Side-chain substitutions in a minibinder against a GIY-YIG domain-containing protein

A lone cysteine sat in the binding site of this GIY-YIG domain-containing protein, on a largely hydrophobic strand beside helices bearing aromatic side chains. All structures and binding outcomes here were predicted, not measured.

The target sequence: MHYVYLIKSIHFPEIFYVGYTTNLEQRLKTHNKGGSTFTQEFRPWEPVVILCFADEKKAKEFEGYLKTQSGRAFAKKRFW

The starting 73-residue minibinder: QLLKVETPDVKNVKISAEDENPDKVIAEVEVLGVLIYFVIINEKKGIPKRTLKSIKDLLKALFEAIAKIFKSQ

Here is the predicted structure of the unmutated complex.
Amino acid sequence: MHYVYLIKSIHFPEIFYVGYTTNLEQRLKTHNKGGSTFTQEFRPWEPVVILCFADEKKAKEFEGYLKTQSGRAFAKKRFW
Amino acid sequence: QLLKVETPDVKNVKISAEDENPDKVIAEVEVLGVLIYFVIINEKKGIPKRTLKSIKDLLKALFEAIAKIFKSQ
């Protein structure tokens, strides 16, 4: 399964991160343990929305949209 | 089914919730033939819970956004 996820920084409520993974539990643990430079700085994170796609291409399409300025504006307006 | 969000592009909507301020909502939907599962997390410390109605409005916006993106291919 192909997951697109939106997580929010607990300490910095204006900071959110969009990611893609095939192993959601492991990826979220890595973000909260400081596995990447950006997500380490703003940990801990909490999930807001998780989308599960059967189709990799469609999952990556939606992830790409959410990472654009338009997609980030949509996410901020709807999810915050 | 607690919300009417079905259109020709958005079908087979199933939304599960236990009360008006659920800790978590799971939704299943078919958008342009693609099956998608949503998990909306509403149980967070220090953050006000959304109502079920607000979560349904969020899901409707998500379904419409996804359909729009898939059509732009």
């Amino acid at each position: 399964m192909h997951y697109v996820y939106l997580i929010k920084s607990i300490h910095f409520p204006e900071i959110f991160y969009v990611g893609y993974t095939t192993n959601l539990e492991q990826r979220l643990k890595t973000h909260n343990k400081g596995g990447s430079t950006f997500t380490q700085e703003f940990r801990p994170w909490e999930p807001v929305v998780i989308l599960c796609f059967a189709d990799e291409k469609k999952a990556k399409e939606f992830e790409g949209y959410l990472k654009t300025q338009s997609g980030r504006a949509f996410a901020k307006k709807r999810f915050w | 089914q607690l919300l009417k969000v079905e259109t020709p592009d958005v079908k087979n909507v199933k939304i599960s919730a236990e009360d008006e301020n659920p800790d978590k909502v799971i939704a299943e939907v078919e958008v342009l033939g693609v099956l998608i599962y949503f998990v909306i997390i509403n149980e967070k410390k220090g953050i006000p819970k959304r109502t079920l109605k607000s979560i349904k409005d969020l899901l409707k916006a998500l379904f419409e956004a996804i359909a729009k993106i898939f059509k732009s291919q």

The binder's third strand paired with that target strand, with backbone hydrogen bonds from its Tyr37, Val39 and Ile41 to the target's Cys52, Ile50 and Val48, respectively. Its first helix lay against the target's Phe62, Tyr65, Phe74 and Phe79. Each mutant was compared with the parent sequence, meaning the best design at that point.

The mutant with leucine in place of Lys44 was predicted to engage the target more strongly than the starting design did. In this binder loop, lysine had only grazed the target's Glu46 and Val48, whereas leucine packed against Val48, probably a better hydrophobic match. Binder Leu35 also gained a backbone hydrogen bond to target Ala54, and binder Phe70 reached target Phe53. This became the parent sequence.

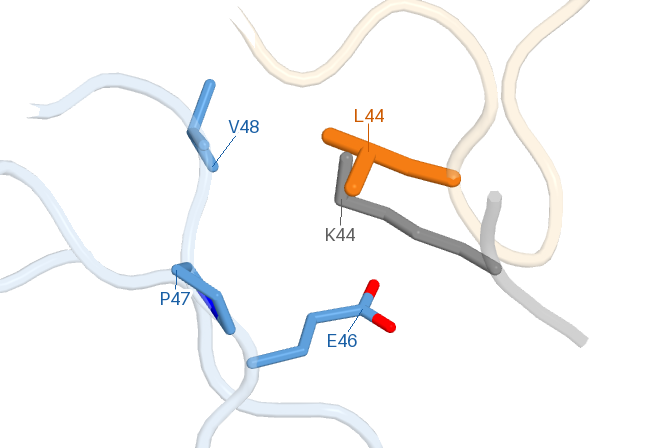
Leucine (orange) in place of Lys44 (gray), with the target's Glu46, Pro47 and Val48 in blue. Only one of the repeated predictions is pictured each time, with dashes for its possible hydrogen bonds; only those that persist from model to model count as bonds in the text.

With leucine in place of Tyr37, modelled binding was far worse. Tyrosine had rested against target Cys52 as well as bonding to its backbone, and the mutant could not be placed reliably. Leucine has the same backbone groups, so the ring's packing or tyrosine's preference for strands may have mattered.

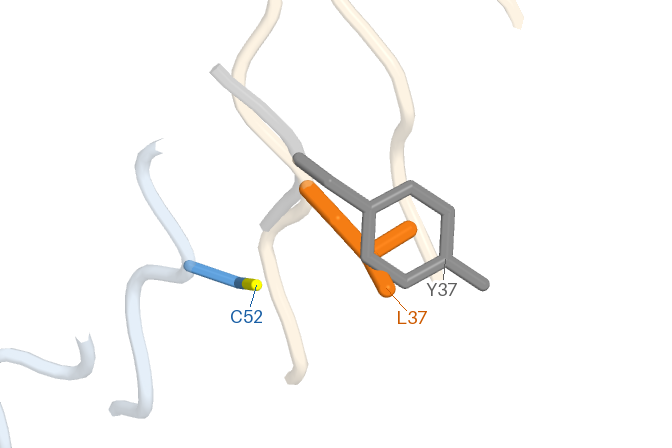
Leucine in place of Tyr37, beside target Cys52.

Predicted binding fell sharply with lysine in place of Phe70. The ring had extended from the binder's helix to the target's Phe53 and Lys58, and no convincing complex emerged without it. Trading a nonpolar surface for a positive charge beside another lysine was a likely cause.

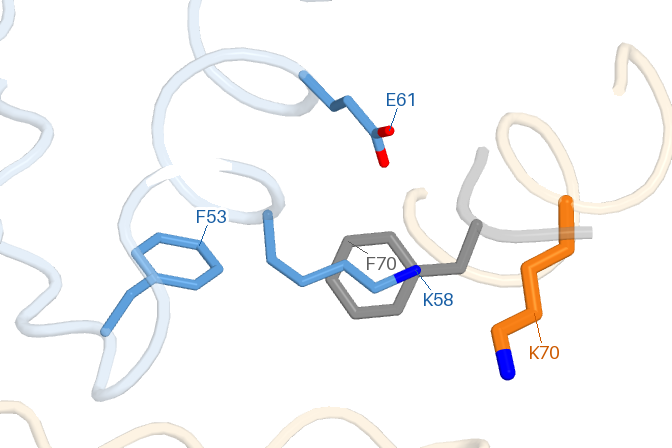
Lysine in place of Phe70, with target Phe53, Lys58 and Glu61.

Glutamate in place of Ile41 appeared to compromise computed binding severely. Isoleucine had made the strand's backbone bond to target Val48, while the mutant had no dependable binding position. A charged residue with little preference for strands probably suited this nonpolar stretch poorly.

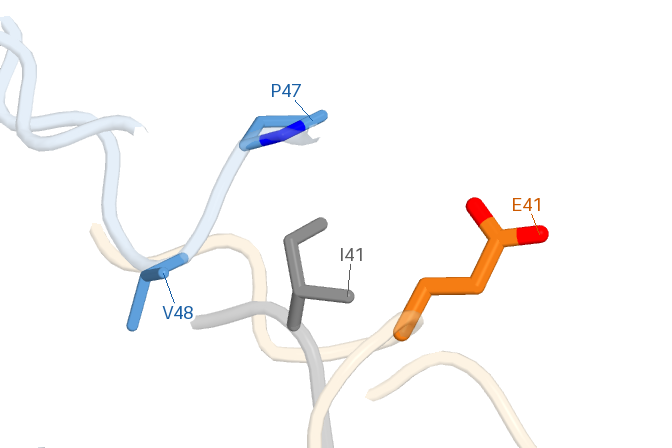
Glutamate in place of Ile41, laid onto the earlier design's pose near target Pro47 and Val48.

The mutant with methionine in place of Ile41 was expected to bind far less strongly than the parent sequence. The pairing with target Val48 could no longer be modelled with confidence. Hydrophobicity alone seemed insufficient, perhaps because flexible methionine supports a strand less well than beta-branched isoleucine.

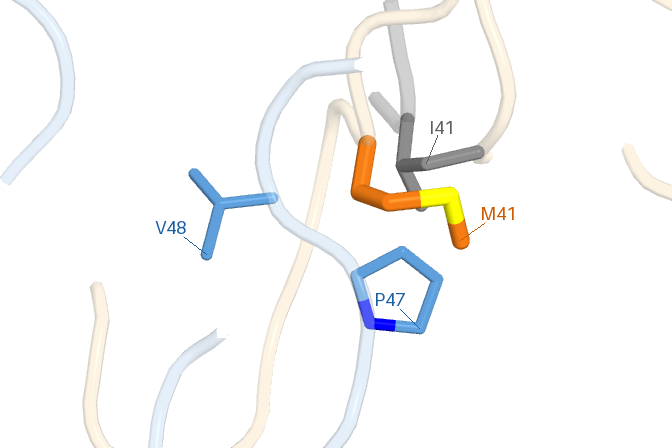
Methionine in place of Ile41, near target Pro47 and Val48.

With phenylalanine in place of Ile41, the binder was predicted to bind far better. The backbone bond to target Val48 survived, and the ring lay across Pro47, Val48 and Ile50, plausibly covering that nonpolar patch more fully. Binder Ile36, Leu44 and Lys45 picked up target Leu51, Glu46 and Ile10, respectively, although the earlier gains at binder Leu35 and Phe70 disappeared. This mutant became the parent sequence.

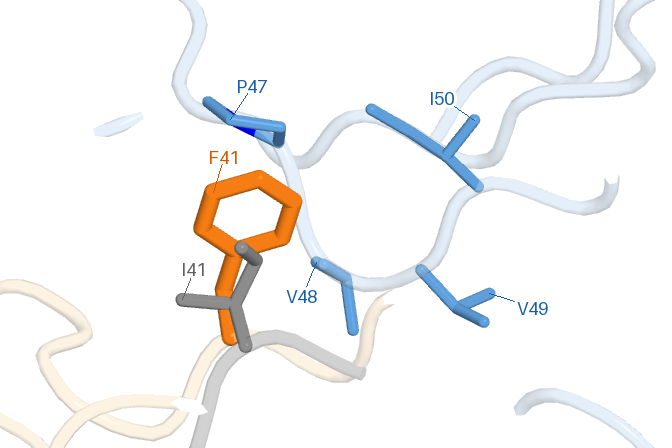
Phenylalanine in place of Ile41, with target Pro47, Val48, Val49 and Ile50.

Computed binding was greatly reduced with phenylalanine in place of Leu35. Both strand residues merely brushed the target's Cys52, Phe53 and Ala54. Binder Ile36 lost target Leu51 while binder Phe70 regained Phe53, but that exchange did not readily explain so large a drop.

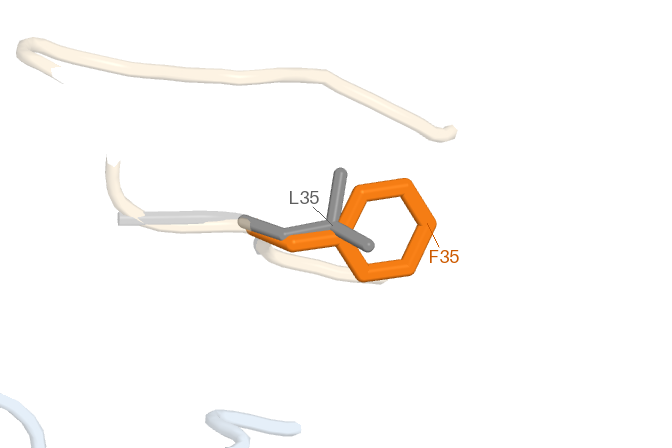
Phenylalanine in place of Leu35, with no target residue close enough to draw.

Tyrosine in place of Leu35 appeared neutral in the prediction and was not kept. It skimmed the same target residues as leucine, and nothing shifted elsewhere. Why two such similar rings fared so differently remained unclear.

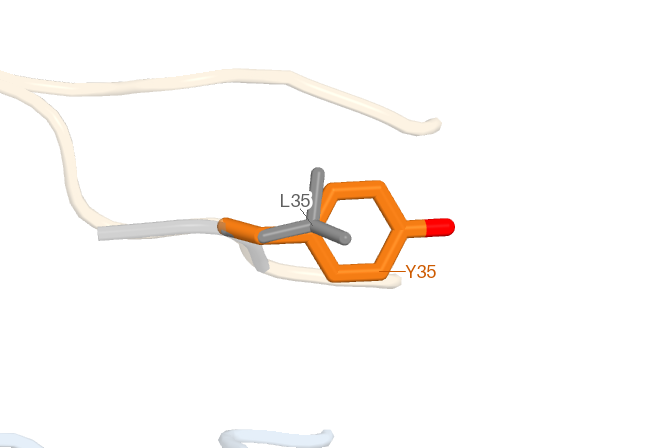
Tyrosine in place of Leu35, with no target residue near enough to show.

The mutant with leucine in place of Ile66 engaged the target far less strongly in the model. This helix position kept its contact with target Phe62 and added Phe53, so lost contacts were no explanation. Leucine's different branching may have fitted awkwardly between the rings.

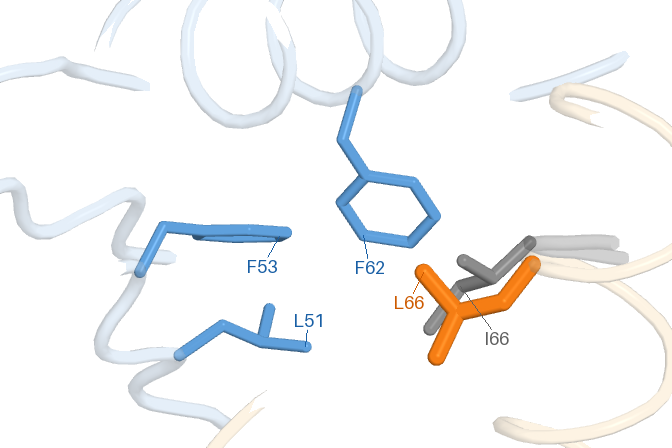
Leucine in place of Ile66, among target Leu51, Phe53 and Phe62.

With isoleucine in place of Lys45, expected binding was about the same. The loop retained its packing against target Ile10 and its backbone hydrogen bond to Glu46, and added packing against Glu46. That brought no evident benefit, and lysine stayed.

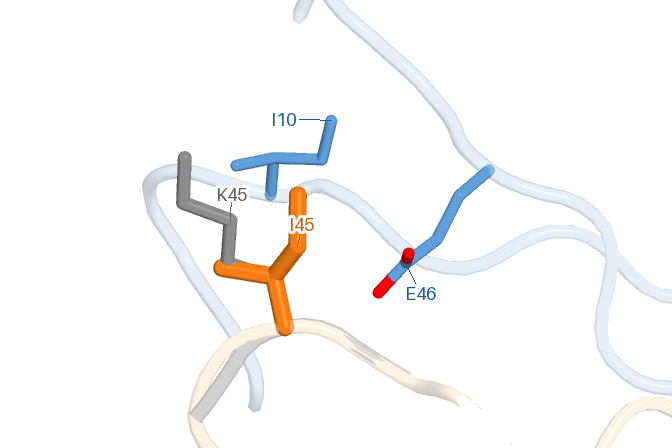
Isoleucine in place of Lys45, beside target Ile10 and Glu46.

Predicted binding declined with arginine in place of Gln73. The binder's terminal glutamine had leaned on target Glu61, but arginine found no lasting partner. Although the charges were complementary, a long side chain at the chain's end may have been too mobile to form a salt bridge.

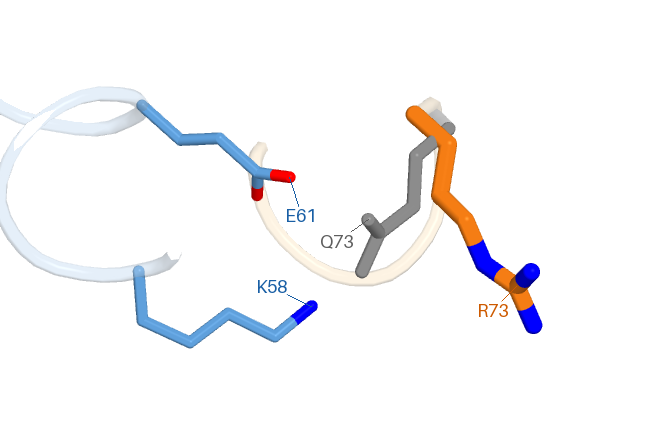
Arginine in place of Gln73, with target Lys58 and Glu61.

Tryptophan in place of Ile36 appeared to damage modelled binding badly. Isoleucine had nestled against the target's Leu51 and Phe53, whereas the mutant gave no trustworthy arrangement. The indole was probably too bulky for this spot on the paired strand.

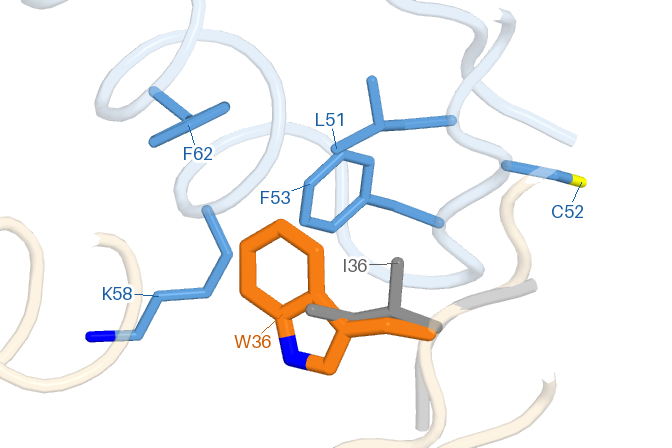
Tryptophan in place of Ile36, laid onto the earlier design's pose among target Leu51, Cys52, Phe53, Lys58 and Phe62.

The mutant with leucine in place of Ala65 was computed to bind far more weakly than the parent sequence. Alanine had sat against target Phe74; leucine touched Tyr65 too, and binder Gln73 gained a hydrogen bond to target Glu61. These additions did not account for the loss, though a small residue may let the helix sit more comfortably.

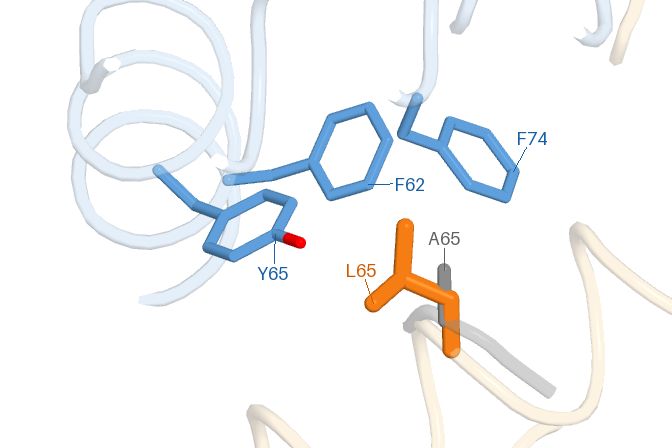
Leucine in place of Ala65, with target Phe62, Tyr65 and Phe74.

With leucine in place of Phe41, predicted binding was far worse. The ring had covered target Pro47, Val48 and Ile50, and its replacement left no reliable complex. Like methionine, leucine offered neither a ring nor beta branching, suggesting that shape or strand preference mattered here.

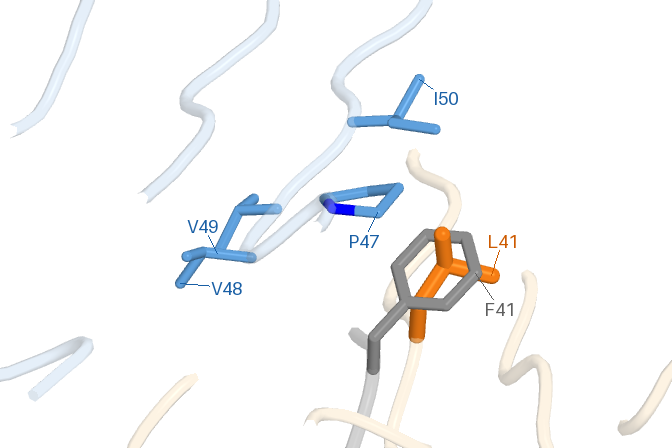
Leucine in place of Phe41, with target Pro47, Val48, Val49 and Ile50.

Modelled binding was essentially unchanged with methionine in place of Val34. Either strand residue rested on target Lys58. Binder Phe70 gained target Phe53 as binder Ile36 lost Leu51, and the parent sequence kept its valine.

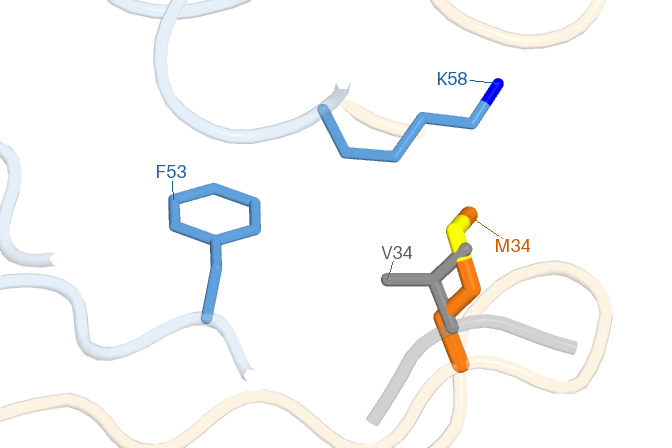
Methionine in place of Val34, near target Phe53 and Lys58.

Lysine in place of Leu58 appeared to weaken predicted binding greatly. Leucine had packed from the helix against the target's Arg78 and Phe79, which lysine hardly reached. Binder Ile36 and Lys45 also lost their packing against target Leu51 and Ile10. Less hydrophobic cover and repulsion from the arginine were both plausible causes.

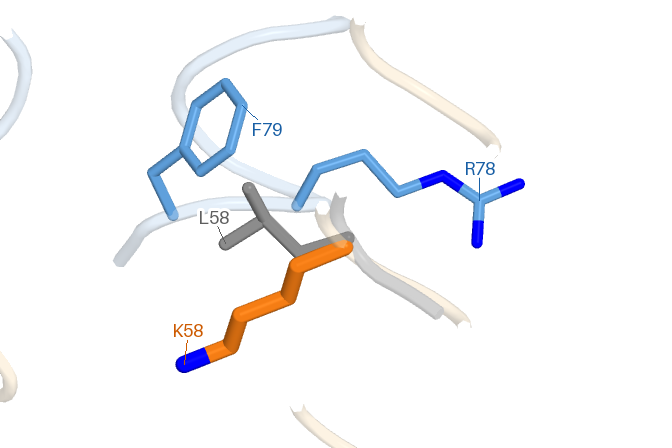
Lysine in place of Leu58, beside target Arg78 and Phe79.

The mutant with phenylalanine in place of Leu44 was predicted to hold the target far less tightly. The ring kept target Glu46 but exchanged Val48 for Lys8, and binder Lys45 lost its backbone hydrogen bond to Glu46. As with the original lysine, weak contact with Val48 may have been costly.

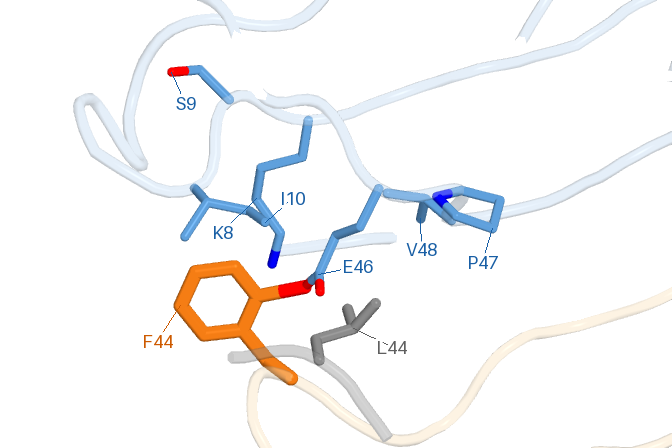
Phenylalanine in place of Leu44, with target residues including Lys8, Glu46 and Val48.

With tyrosine in place of Phe41, the binder was expected to bind about equally well. Tyrosine preserved the backbone bond and the packing against target Pro47 and Val48, though not Ile50. Either ring therefore seemed to serve, and phenylalanine was retained.

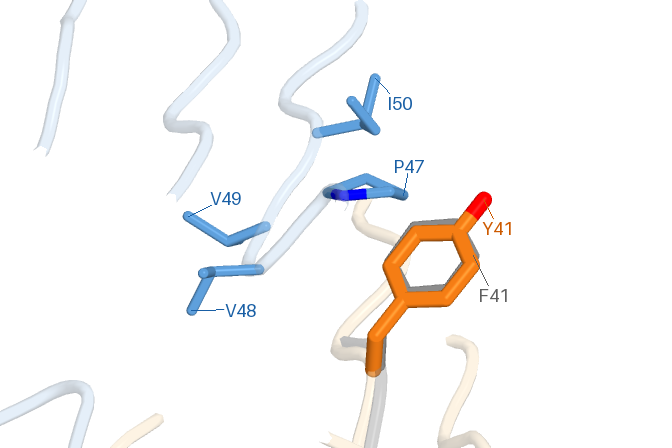
Tyrosine in place of Phe41, with target Pro47, Val48, Val49 and Ile50.

Computed binding improved with isoleucine in place of Phe38. The strand position still met target Leu51, while binder Leu62 now reached Leu51 too and binder Phe70 regained target Phe53. The smaller, beta-branched residue may have made room for the helix to settle. This substitution was kept.

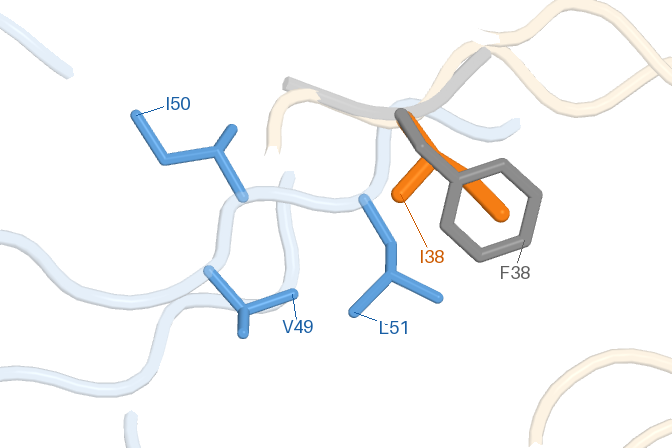
Isoleucine in place of Phe38, with target Val49, Ile50 and Leu51.

The best design overall combined Ile38, Phe41 and Leu44. It was predicted to bind far better than the start, with a confidently modelled interface.

Its sequence: QLLKVETPDVKNVKISAEDENPDKVIAEVEVLGVLIYIVIFNELKGIPKRTLKSIKDLLKALFEAIAKIFKSQ

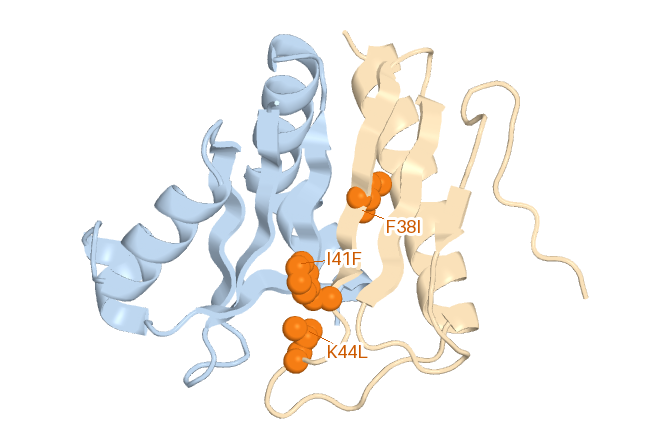
The whole final complex, with the target pale blue, the binder pale orange and side chains that differ from the start as orange spheres.

Against this target, the predictions favored a binder strand paired through positions 37, 39 and 41, with side chains closely matched to their surroundings. That meant phenylalanine or tyrosine at 41, tyrosine over leucine at 37, and compact isoleucine at 36 and 38, followed by a loop leucine at 44 against target Val48. On the binder's helix, they favored Leu58, Ile66 and Phe70 against the target's aromatic residues, with a small alanine at 65.

Binder positions 34 and 45 tolerated the alternatives tried, while 35 accepted tyrosine but not phenylalanine. The predictions argued against glutamate, methionine or leucine at 41, lysine at 58 or 70, leucine at 66, arginine at 73, and extra bulk at 36, 44 or 65. Side-chain fit seemed a better guide than hydrophobicity or added contacts alone.